# A nanobody against a charged face of a Pedobacter lipocalin-like protein

Charged side chains are well solvated by water, so a binder that covers them must replace the interactions it displaces. This site on a lipocalin-like domain-containing protein from Pedobacter poses that problem: its strands mix glutamates with lysines and a few nonpolar and aromatic groups. All structures and outcomes here come from prediction, not measurement.

Target sequence: MKKTLLIIFVAIGIHAQAQNKSLDQKLIGKWKAISKIEIEKTNGEVSETEKELYKAGEKSYEFTKKNTVIISQGYGKHKEELPAFSQANKLFLGKDNKNKTPYIVSFGQGKVKLLKTETKTKKGKNIVETEEVILIQ

Starting nanobody: QVQLVESGGGLVRTGGSLRLSCAASGSILSVYPVKWYRQAPGLQREWIATIPRKGKSYYASSVEGRFTGSRENEETVYLYLNNLEPEDTAVYYCEVFDPETEEFYWGQGTQVTVSS

Numbering is sequential along each chain, not by an antibody scheme. Each step makes one or more swaps in the incumbent, the best binder so far.

## The loops over the target strand

Step 1 swaps P to L at position 99, in CDR3, and predicted affinity holds level. Leucine rests against target K51 and L53 as proline does, while binder V31 gains packing and a backbone hydrogen bond with K51. These additions bring no evident advantage, and the starting design stays.

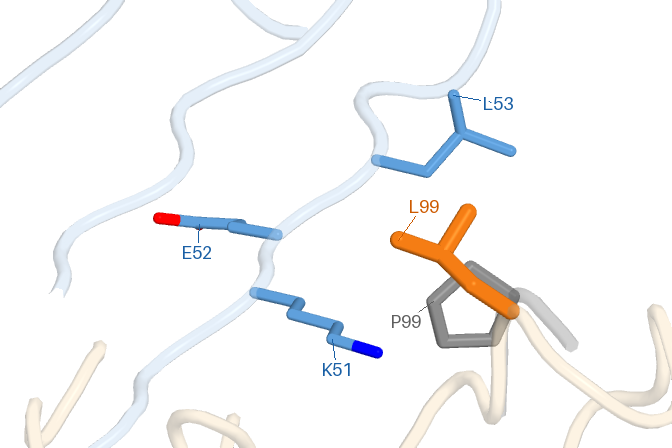
P to L at position 99 is shown by target K51, E52 and L53, with the old side chain gray, the new one orange and the target blue. Here and below, any dashes link polar atoms that lie close in one sampled model; only those that persist from model to model count as bonds in the text.

Step 2 swaps P to E at position 33, P to R at 99 and F to K at 104. Predicted affinity falls sharply, and the variant, which cannot be placed reliably, is dropped. In the incumbent, P33 of CDR1 lies against target E50 and E52, while P99 and F104 touch target K51 and K55, respectively. Each swap would bring like charges together, a plausible cause that cannot be pinned on any one of them.

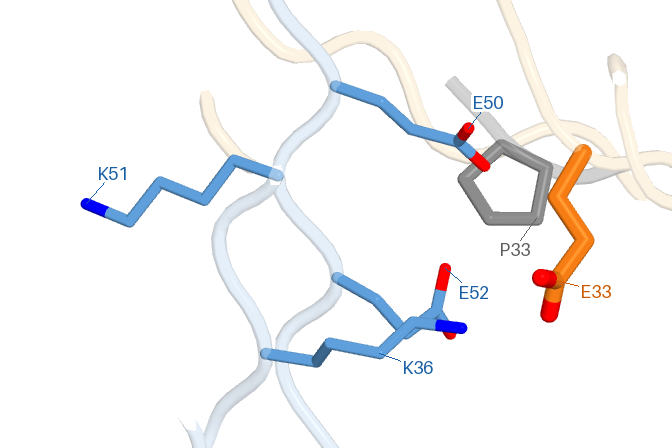
P to E at position 33 is shown near target K36, E50, K51 and E52.

Step 3 swaps P to K at position 52, Y to I at 58 and F to Y at 97, and is predicted to stabilize the complex. In CDR2, where proline only grazes target E50, lysine forms salt bridges with E50 and E52, despite the nearby positive charge of target K36. Binder I58 keeps the packing against target Q73 and H78, and Y97 that against target L53, while binder K56 loses its bridge to target E80. The new charge pairs probably help, and all three swaps enter the incumbent.

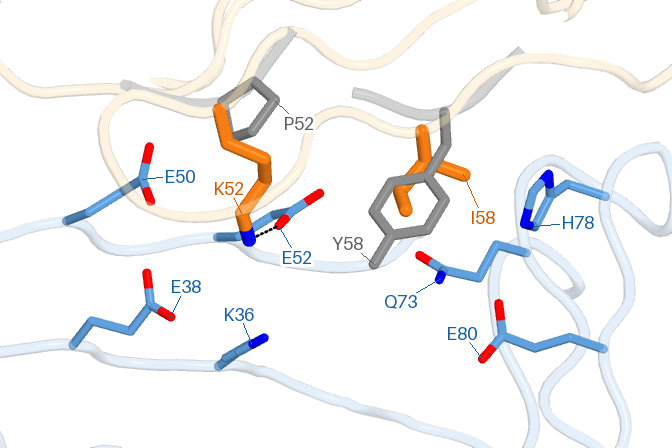
P to K at position 52 and Y to I at 58 are shown among target K36, E50, E52, Q73 and H78.

Step 4 swaps P to G at position 33, K to R at 35 and F to L at 104. The set is predicted to destabilize the complex greatly and is discarded, with no dependable binding geometry. Binder K35 pairs with target E52 and E58, and arginine keeps the charge but alters its shape. That change, a looser backbone at 33 or reduced packing at 104 could each contribute.

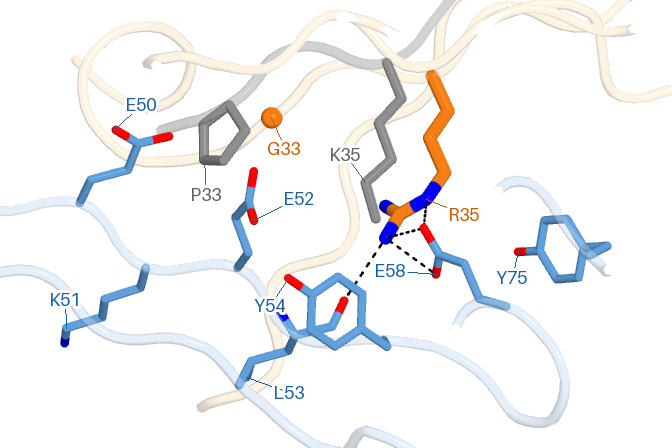
K to R at position 35 and P to G at 33 are shown with target E50, E52, Y54 and E58.

Step 5 swaps Y to K at position 97, and predicted affinity rises. Lysine makes less contact with target L53 than tyrosine does, and binder K52 loses its bridge to target E52. However, binder Y32 now reaches L53, and V31 forms a backbone hydrogen bond with target K51. The benefit may be indirect, although that bond brings no gain in step 1. K97 is carried forward.

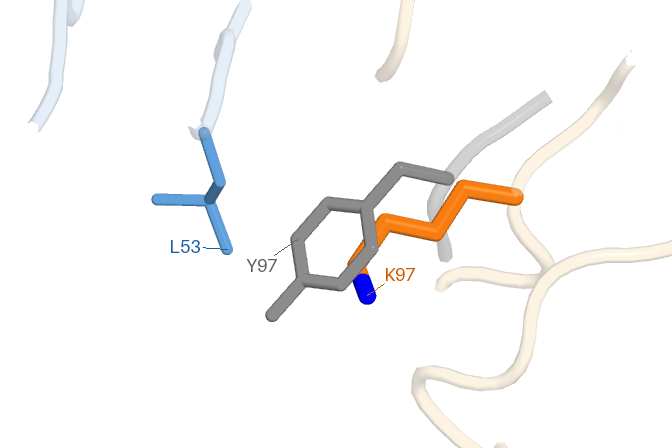
Y to K at position 97 is shown beside target L53.

Step 6 swaps Y to N at position 32, I to V at 58 and F to A at 104, leaving predicted affinity about the same. Valine still meets target Q73 and H78, but N32 only brushes the target and A104 loses target K55. New packing by binder K97 and P99 and a restored bridge from K52 to target E52 may compensate. The incumbent stays.

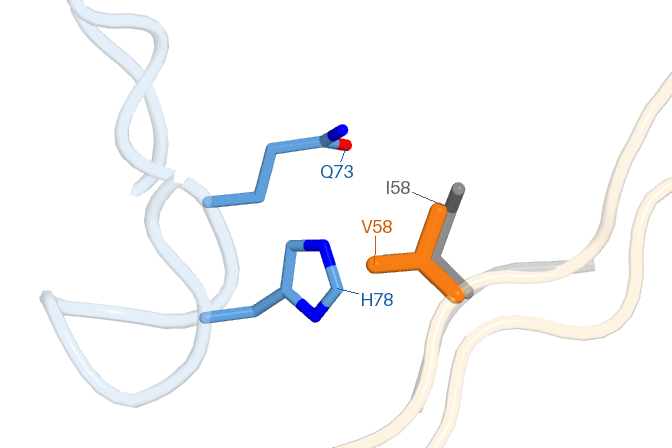
I to V at position 58 is shown against target Q73 and H78.

## CDR2 and the glutamate cluster

Step 7 swaps R to Q at position 53, K to Y at 54 and Y to L at 59. Predicted affinity falls steeply, no trustworthy pose emerges, and the swaps are rejected. In the incumbent, R53 pairs with target E48 and hydrogen-bonds to T49 and E50, K54 pairs with target E40 and E129, and the Y59 backbone bonds to target H78. Losing both positive charges is the likeliest explanation, though the swaps are not separated.

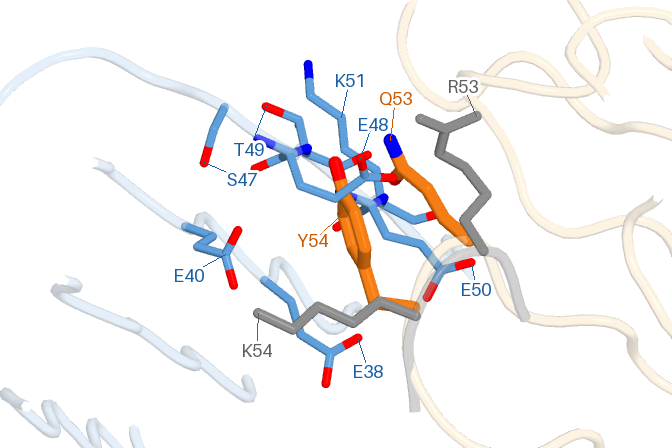
K to Y at position 54 and R to Q at 53 are overlaid on the earlier pose, near target E40, E48, T49 and E50.

Step 8 swaps K to P at position 52, a reversion that is predicted to destabilize the complex. The incumbent's lysine bridges target E38 and E50, whereas proline scarcely reaches E50. This isolates the value of K52, which is retained, and suggests that its salt bridges outweigh repulsion from target K36.

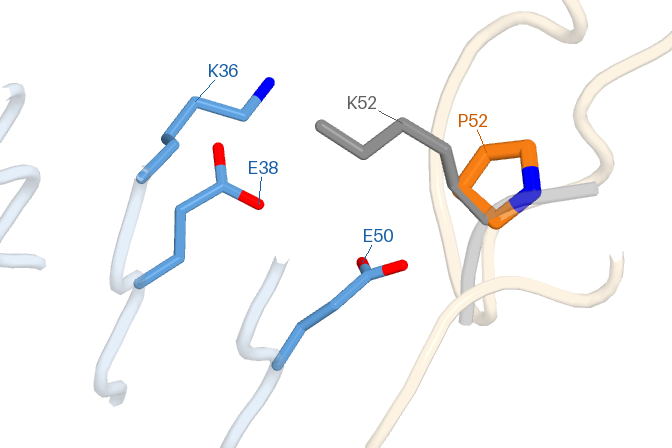
K to P at position 52 is shown with target K36, E38 and E50.

Step 9 swaps R to S at position 53 and I to G at 58, and predicted affinity falls far below the incumbent's. The variant has no reliable placement and is set aside. Serine cannot replace arginine's salt bridge to target E48, and glycine has no side chain to lay against target Q73 and H78. Either loss could matter.

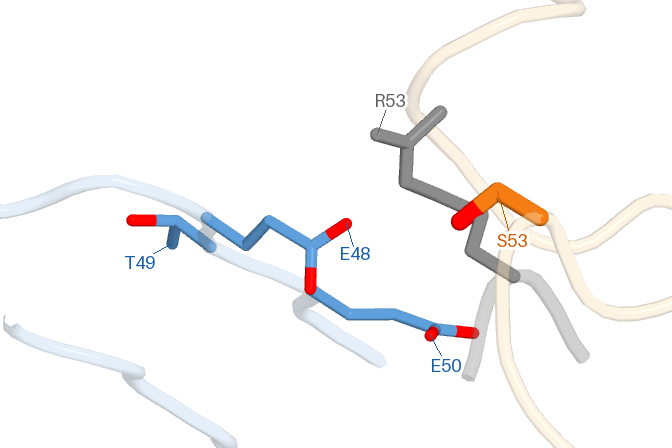
R to S at position 53 is shown beside target E48, T49 and E50.

Step 10 swaps K to G at position 54, I to L at 58 and F to V at 104, and is predicted to destabilize the complex severely. The pose is uncertain, and nothing is kept. Because step 6 tolerates smaller residues at 58 and 104, suspicion falls on the lost bridges to target E40 and E129, although leucine's different branching may also count.

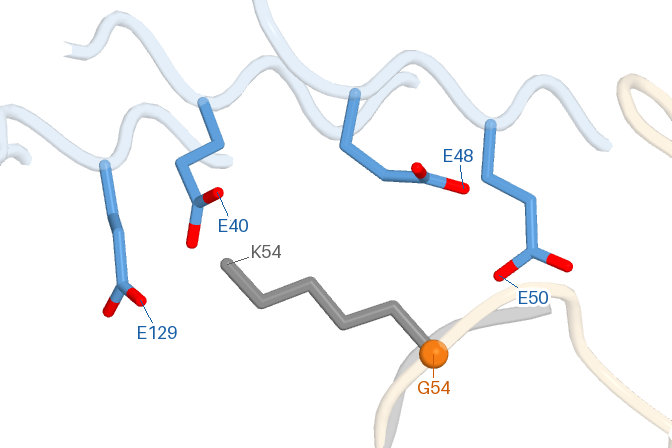
K to G at position 54 is overlaid on the earlier pose, among target E40, E48, E50 and E129.

## Around target E50 to L53

Step 11 swaps P to E at position 33 and I to T at 58. Predicted affinity falls sharply, leaving no credible pose, and the incumbent stands. As in step 2, a carboxylate would face target E50 and E52, so repulsion is a reasonable inference. The more polar threonine may also pack less well.

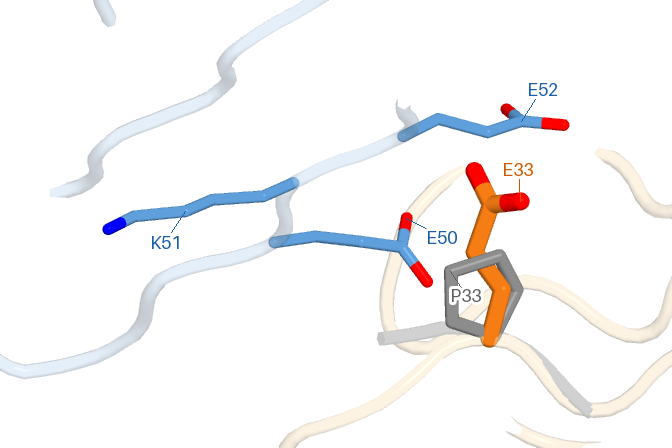
P to E at position 33 is overlaid on the earlier pose, by target E50, K51 and E52.

Step 12 swaps Y to S at position 32 and T to L at 50, and predicted affinity barely moves. Serine gives up most of tyrosine's contact with target K51 and L53, while binder position 50 remains marginal. Target E52 exchanges its salt bridge to binder K35 for one to K52, which may keep the balance. Neither swap is adopted.

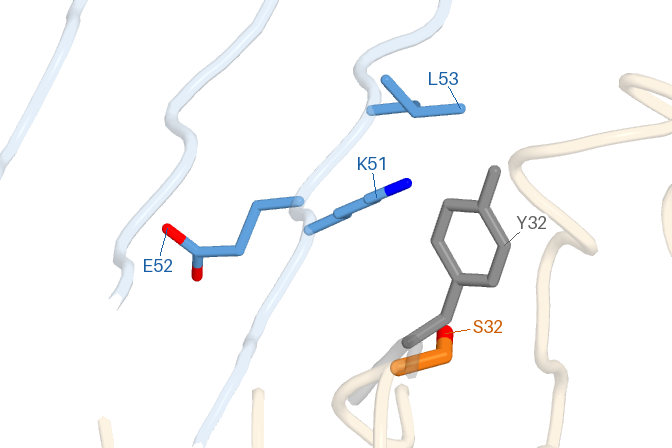
Y to S at position 32 is shown with target K51, E52 and L53.

Step 13 swaps K to L at position 97, with essentially no change in predicted affinity. Leucine packs against target L53, as binder E102 and F104 now do, and framework Y37 meets target Y75. Binder Y32 loses its contact with L53, possibly offsetting these gains. The incumbent keeps K97.

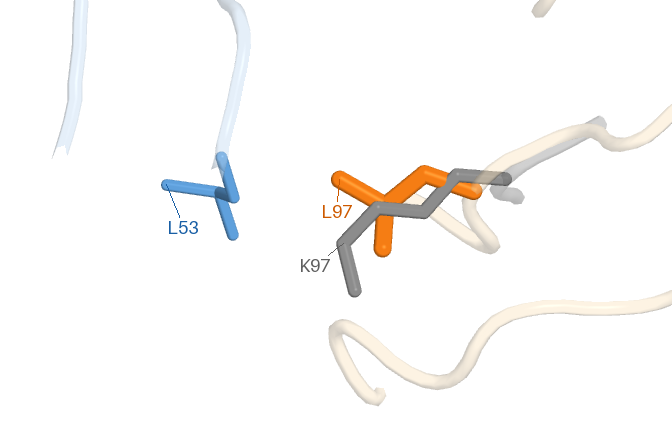
K to L at position 97 is shown beside target L53.

Step 14 swaps T to I at position 50, K to G at 52 and I to L at 58. The combination is predicted to destabilize the complex greatly, yields no convincing pose and is dropped. Removing the bridges to target E38 and E50 probably hurts, as in step 8. The larger fall here may reflect glycine's flexibility or the accompanying swaps.

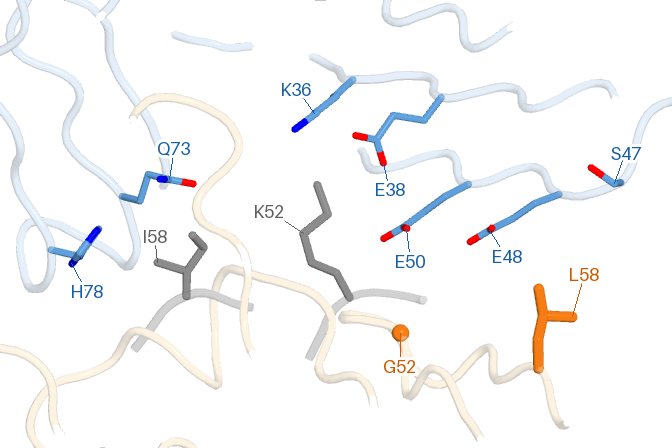
K to G at position 52 and I to L at 58 are shown with target K36, E38, E50, Q73 and H78.

Step 15 swaps Y to T at position 32 and K to L at 97, and predicted affinity rises. Threonine replaces aromatic packing with a hydrogen bond to the backbone of target K51, and leucine lies across target K51, E52 and L53. The binder's P99 backbone also bonds to K51, its K52 regains target E52, and its Y37 touches target Y75. Since L97 alone is neutral, threonine may help directly or by making room for leucine. Both swaps are kept.

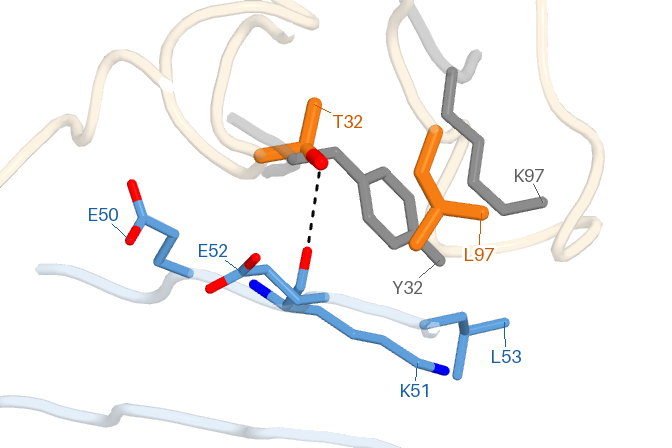
Y to T at position 32 and K to L at 97 are shown along target E50 to L53.

Step 16 swaps K to G at position 35 and L to I at 97, and is predicted to destabilize the complex severely. The variant cannot be positioned with confidence and is rejected. Glycine removes the salt bridges to target E52 and E58, probably the greater loss, though β-branched isoleucine may also fit the strand less well.

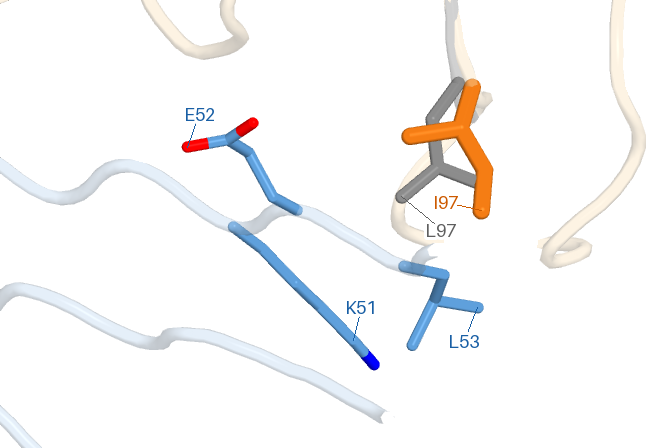
L to I at position 97 is overlaid on the earlier pose, against target K51, E52 and L53.

## The whole interface

The best design is that of step 15, which differs from the start by T32, K52, I58 and L97. Its predicted affinity is far higher, and its interface is modelled with confidence.

Final nanobody: QVQLVESGGGLVRTGGSLRLSCAASGSILSVTPVKWYRQAPGLQREWIATIKRKGKSIYASSVEGRFTGSRENEETVYLYLNNLEPEDTAVYYCEVLDPETEEFYWGQGTQVTVSS

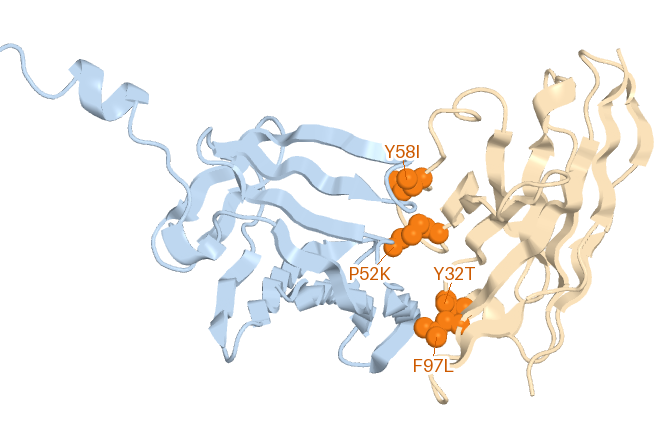
The final complex is shown with the target pale blue, the binder pale orange and the side chains that differ from the start as orange spheres.

The predictions favor positive side chains facing the target's glutamates: binder K52 against E38, E50 and E52, R53 against E48, K54 against E40 and E129, and K35 against E52 and E58. Only K52 is tested alone, but every variant that replaces one of these fares worse. Binder E46, E95 and E102, never varied, answer target K77, K55 and K51, while framework W47 covers target G74, Y75, K77 and H78.

Along target E50 to L53, the predictions favor proline at binder position 33 and a small hydrogen-bonding threonine at 32 paired with leucine at 97. Isoleucine or valine suits position 58, and the ring at 104 appears dispensable in at least one combination. The changes to avoid, judged mostly from combined swaps, are an acid at 33, loss of the CDR2 positive charges, and glycine in place of a side chain that packs or pairs with the target.